Designing a minibinder against a DUF3426 domain-containing protein

How can a small protein grip a surface that mixes exposed strand backbone, aromatic rings, nonpolar patches and both kinds of charge? This is the problem posed by a DUF3426 domain-containing protein from unclassified Candidatus Rokubacteria, shown here as what may be a single domain. Every structure and binding outcome below is computed, not measured.

Target: MRARALPLALVLLVLAAGAARAQNFGGARPEERLFSIQSETARTPSGDAVVRGFVENRGDAWVTRVVLLVEGLDAAGRVVGWAYVPVGGEIGPGARDWFDARAPALGATFRVRVHSFEYLPRGGG

Starting binder: MKIKGIKVKYGEMELTESQIELMLKTIKTFVDFLKEYQDIILKFLEPSRMGVKLDNGDELILTYDKDKNEINVRLKKA

The 78-residue binder meets the target with its first helix, a loop, and its third and fourth strands. Mutations are always in the binder, and each design is made from and compared with the best design so far, initially the starting one.

What happens with D32Y in the helix and R49M in the third strand?

Prediction: The design binds more weakly. Y32 still touches target R102 and removes a negative charge near target D48, while M49 keeps arginine's contacts with target W82 and Y84. These contacts do not explain the loss, and neither mutation can be singled out.

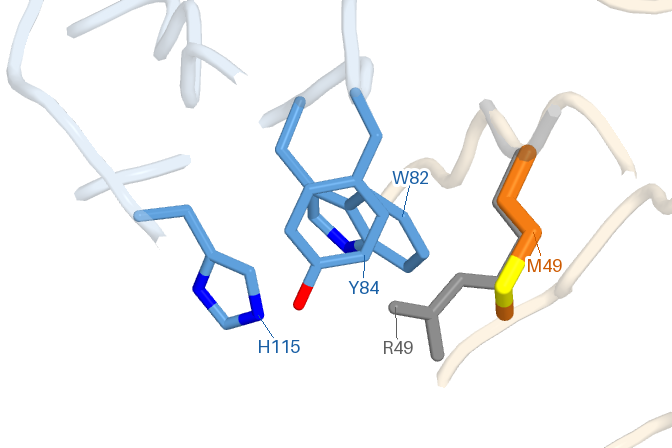
R49M beside target W82, Y84 and H115, with the old side chain gray, the new one orange and target residues blue. Throughout, dashed lines are the polar contacts of just the one model drawn; the text follows the consensus of the predictions, so the two can differ.

How does M50R, in the third strand, fare?

Prediction: Binding is much weaker. M50 lies against target A83 and P104, whereas the arginine variant cannot be placed reliably. In this design, a charge may be hard to accommodate on that nonpolar patch.

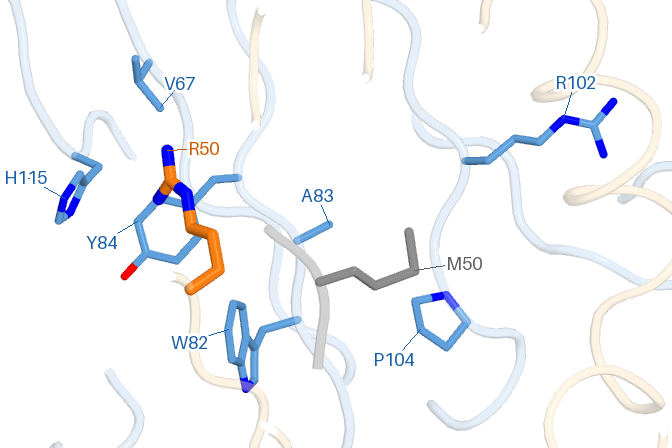
M50R overlaid on the earlier pose, near target A83, R102 and P104.

What about L45D in the loop together with R49K?

Prediction: The pair comes out ahead, and both mutations are carried forward. Where L45 merely rests against target R65, D45 forms a salt bridge with it. K49 preserves the contacts with target W82 and Y84, and binder T29 gains a contact with target D48. The charge pair is a plausible cause, but the two mutations arrive together.

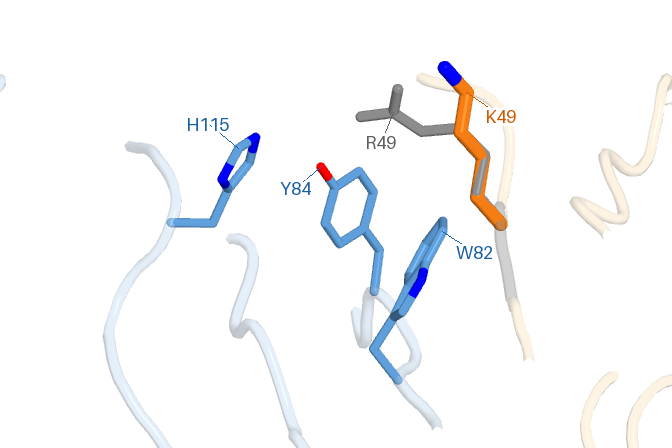
R49K beside target W82, Y84 and H115.

Does the charge reversal E59K, in the fourth strand, matter?

Prediction: Binding is about the same, and E59 stays. Lysine trades glutamate's hydrogen bond to target W82 for simple contact, while binder K49 and I61 lose touch with that ring. The hydrogen bond appears dispensable.

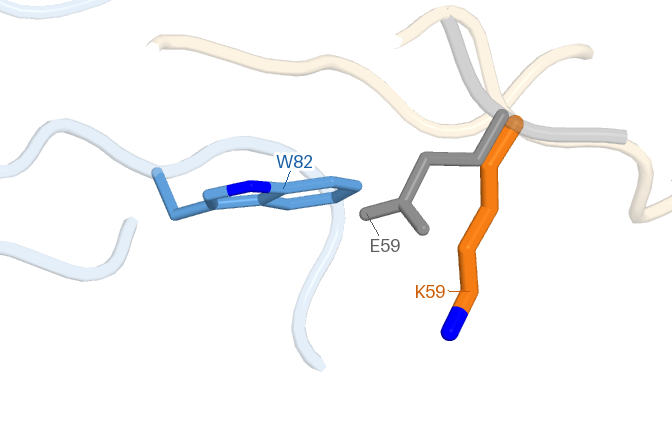
E59K beside target W82.

What follows from I41L in the helix and G51Y in the third strand?

Prediction: The design falls far behind, with no dependable model of the complex. I41 only grazes target P86, but G51 makes a backbone hydrogen bond with target W82. A bulky ring there could obstruct strand pairing, though I41L may also contribute.

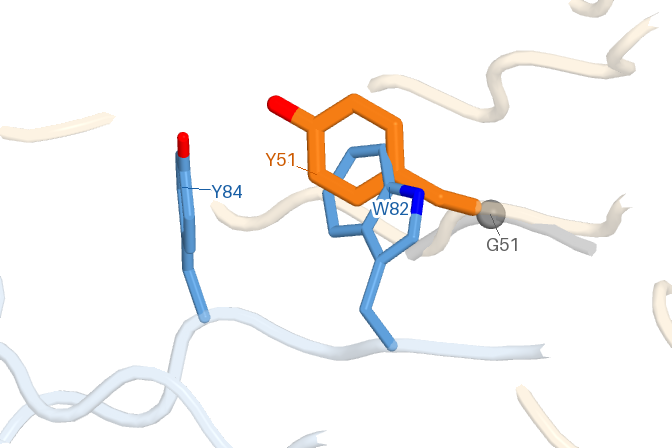
G51Y overlaid on the earlier pose, near target W82 and Y84.

How do M50V and K53I, both in the third strand, affect binding?

Prediction: The modelled interaction gets much weaker. V50 still meets target A83 and P104, and I53 keeps lysine's contact and backbone hydrogen bond with target V80, but the binder shifts. These beta-branched side chains may fit less well, although the contacts identify no culprit.

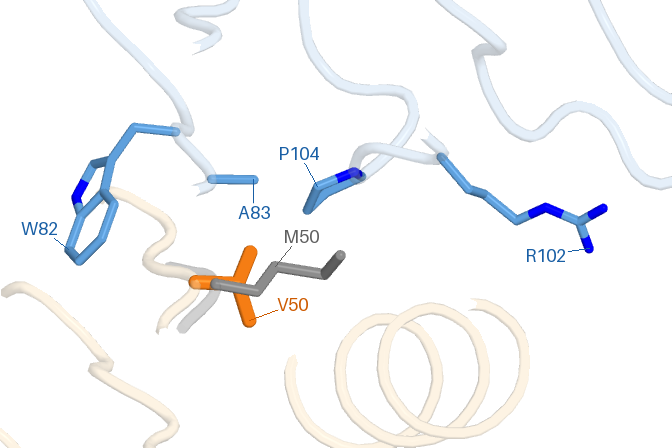
M50V among target W82, A83, R102 and P104.

What does K49I do on its own?

Prediction: It impairs binding. Isoleucine keeps the contact and backbone hydrogen bond with target Y84 but no longer touches W82. The binder shifts, its E59 and I61 also lose W82, and its Y37 loses contact with target A101. A long, flexible side chain probably spans the two aromatic rings better.

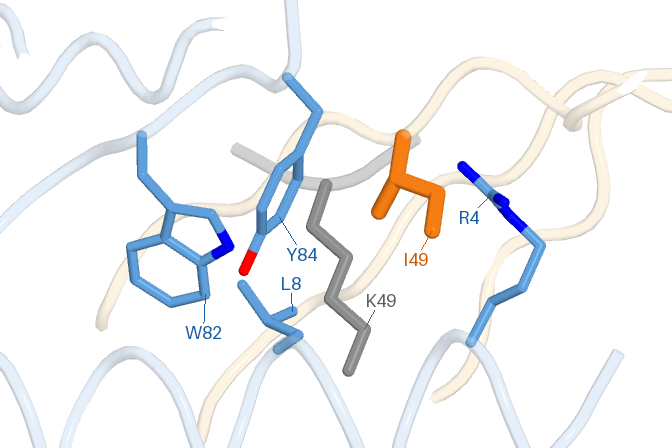
K49I with target W82 and Y84.

And D45I, in the loop?

Prediction: Binding is weaker. The salt bridge to target R65 gives way to no stable contact, and binder Y37 again slips off target A101. Aspartate seems to suit this spot near an arginine better than a nonpolar group does.

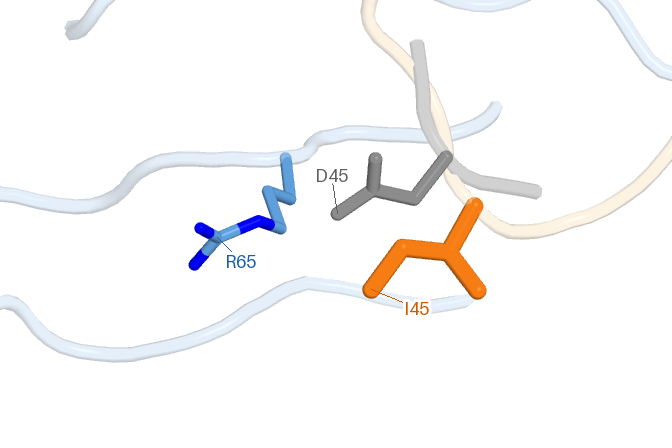
D45I near target R65.

What is the effect of Y37H in the helix?

Prediction: The design binds more tightly and becomes the best design so far. Tyrosine touches target D100 and A101, hydrogen bonding to both backbones and the D100 side chain. Histidine keeps only the bond to the D100 backbone, and binder D45 loses its salt bridge to target R65. The smaller ring may fit more comfortably, but the contacts alone do not account for the gain.

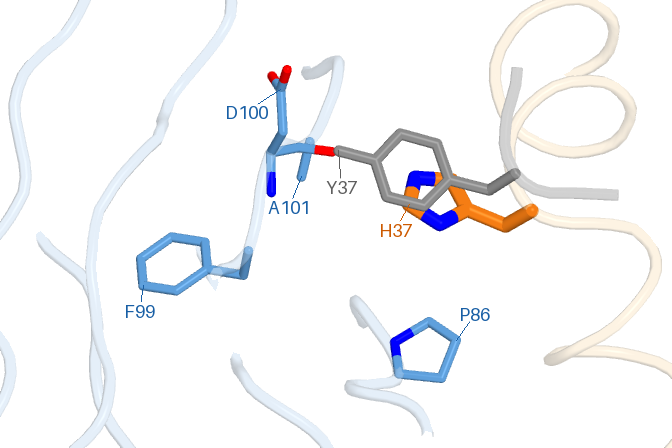
Y37H among target P86, F99, D100 and A101.

How does E36N, a turn's neighbor on the same helix, compare?

Prediction: Binding is far weaker. E36 forms a salt bridge with target R102, which the shorter, neutral asparagine hardly reaches. Binder D32 also loses R102, and T29 loses target D48, suggesting that the bridge anchors this stretch of helix.

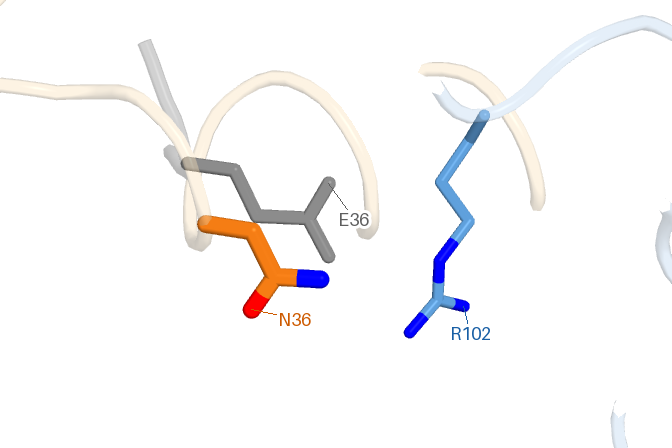
E36N near target R102.

What changes with I40V in the helix?

Prediction: Binding is essentially unchanged, and I40 is retained. Both side chains rest against target P86 and G88, so isoleucine's extra carbon seems to add little.

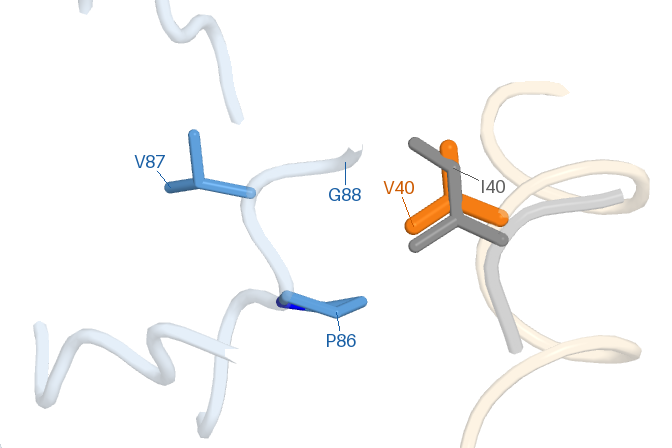
I40V beside target P86, V87 and G88.

What do the helix mutations L22I and F33Y do together?

Prediction: The design comes out behind. Position 22 goes from lying against target L106 to only brushing it, and position 33 moves from target V85 to R102. Both changes give up nonpolar contact, so either could be responsible.

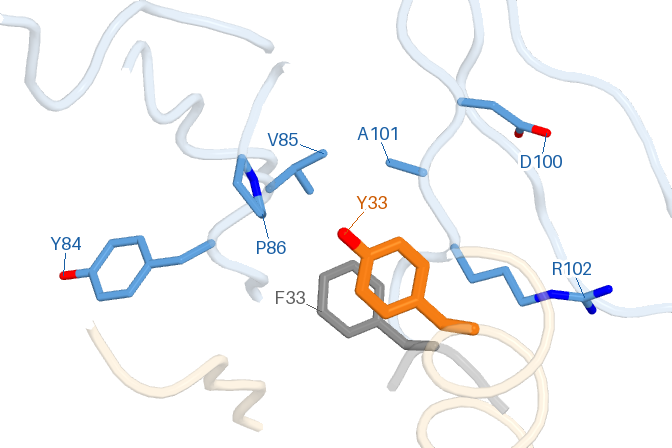
F33Y near target V85, A101 and R102.

What if E36M accompanies I40V?

Prediction: The modelled interaction gets weaker. V40 keeps target P86 and G88, while M36 touches target D100 instead of bridging to R102. As with E36N, binder T29 and D32 lose contacts. Since I40V alone is neutral, the missing charge at 36 is the likely cause.

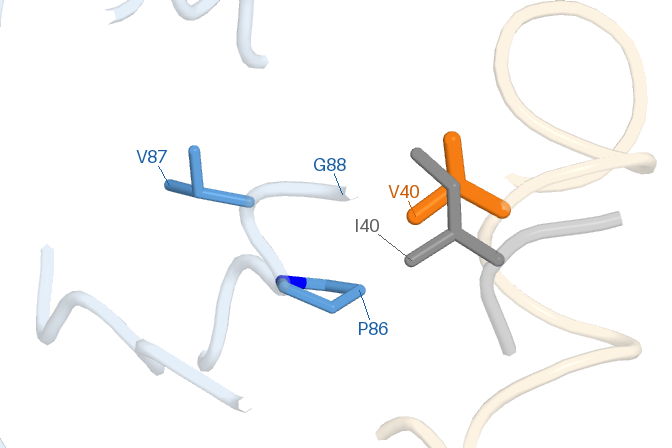
I40V, in the design that also carries E36M, beside target P86, V87 and G88.

Does K25N in the helix make a difference?

Prediction: The design finishes about level, and K25 remains. Lysine only skims target S46, and asparagine has no lasting partner, so there appears to be little to lose.

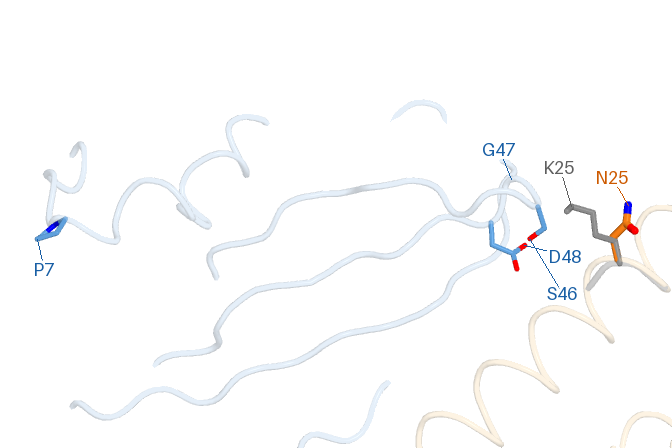
K25N near target S46, G47 and D48.

How does the third strand respond to K49P and G51D?

Prediction: Binding is greatly impaired, and no reliable placement emerges. The original residues make backbone hydrogen bonds with target Y84 and W82. Proline lacks the amide hydrogen used in strand pairing, and aspartate adds bulk and charge where glycine has neither. Either could disrupt the pairing.

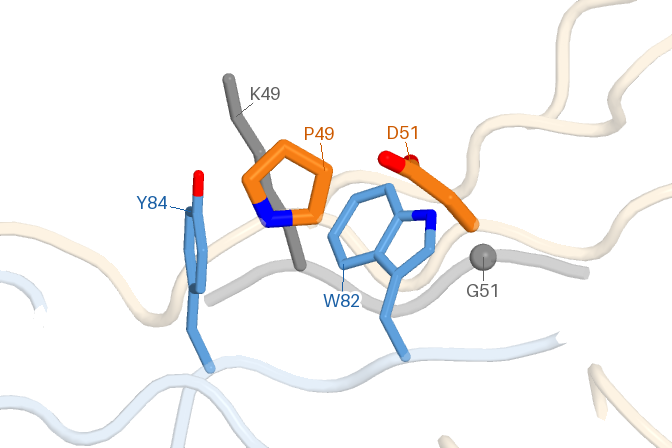
K49P and G51D overlaid on the earlier pose, near target W82 and Y84.

What does M50R do in a binder that now carries Y37H, L45D and R49K?

Prediction: It improves binding and is carried forward. Arginine keeps methionine's contact with target A83, gives up P104, and hydrogen bonds to the backbone of target R102 and A103. Binder D32 gains a salt bridge to R102, and K25 and F33 reach target A105 and A101, while T29 loses target D48 and V52 loses P104.

The same mutation is strongly unfavorable in the starting binder, so its value depends on context. The intervening mutations may let its charged tip find backbone oxygens, but which of them matters is unresolved.

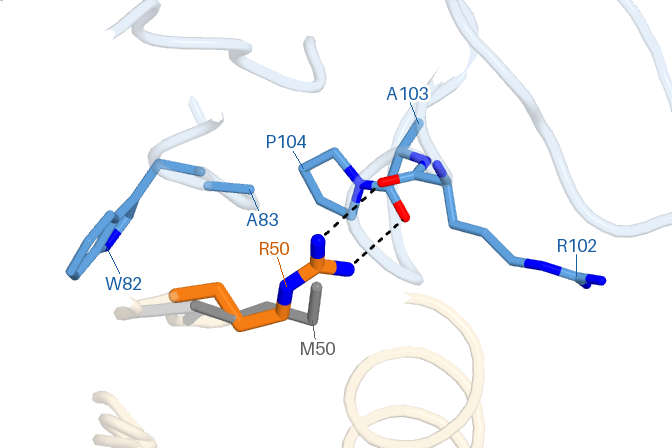
M50R among target A83, R102, A103 and P104.

What results from L22E in the helix?

Prediction: The design binds more weakly. Glutamate scarcely meets target L106, which leucine lies against, and binder D32 loses its salt bridge to target R102. A charge is probably a poor partner for this nonpolar side chain.

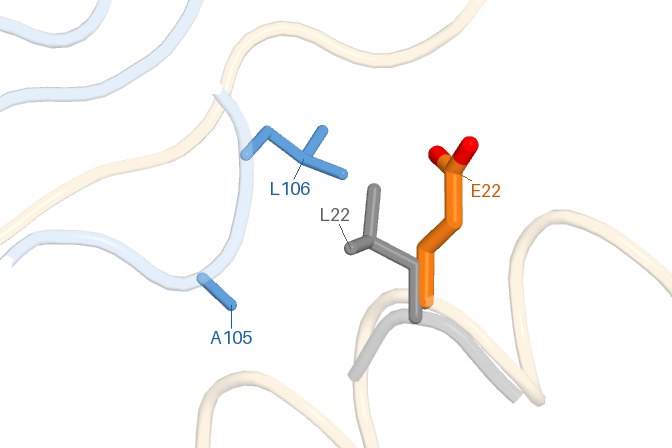
L22E near target A105 and L106.

How does F44S in the loop turn out?

Prediction: Binding is about the same, and F44 stays. Phenylalanine touches target R65, V67 and P86, whereas serine only brushes P86. The contacts do not explain this tolerance, a reminder that a residue can touch the target without being essential.

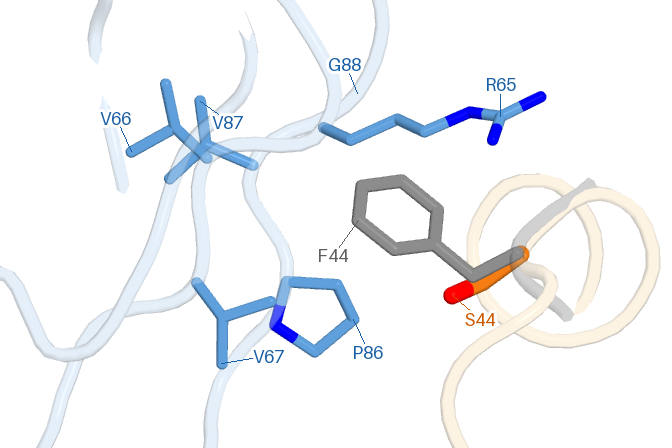
F44S near target R65, V67 and P86.

The best design overall carries Y37H, L45D, R49K and M50R. It is predicted to bind far more tightly than the starting binder, with a confidently modelled interface.

Final binder: MKIKGIKVKYGEMELTESQIELMLKTIKTFVDFLKEHQDIILKFDEPSKRGVKLDNGDELILTYDKDKNEINVRLKKA

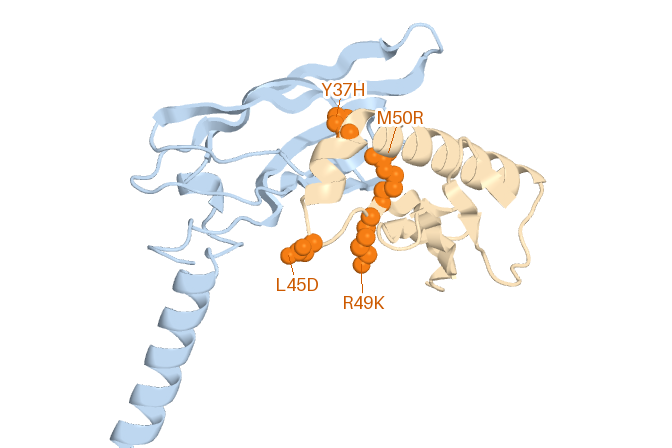
The final complex, with the target pale blue, the binder pale orange and side chains that differ from the start as orange spheres.

What, then, does this target want? The predictions favor a binder strand that pairs through positions 49, 51 and 53 with target Y84, W82 and V80. They favor glycine at 51 and a long side chain such as lysine at 49, across the aromatic rings. Arginine at 50, reaching the backbone of target R102 and A103, is favored only in the later context.

On the helix, the predictions favor glutamate at 36 against target R102, histidine at 37 by the D100 backbone, and leucine at 22 against L106. Aspartate is preferred to isoleucine at loop position 45, although its salt bridge does not persist. Positions 25, 40, 44 and 59 tolerate the mutations tried.

The predictions argue against removing the charge at 36, adding one at 22, or placing isoleucine at 49. Proline at 49 and larger residues at 51 also look risky, though they are only tested alongside other mutations.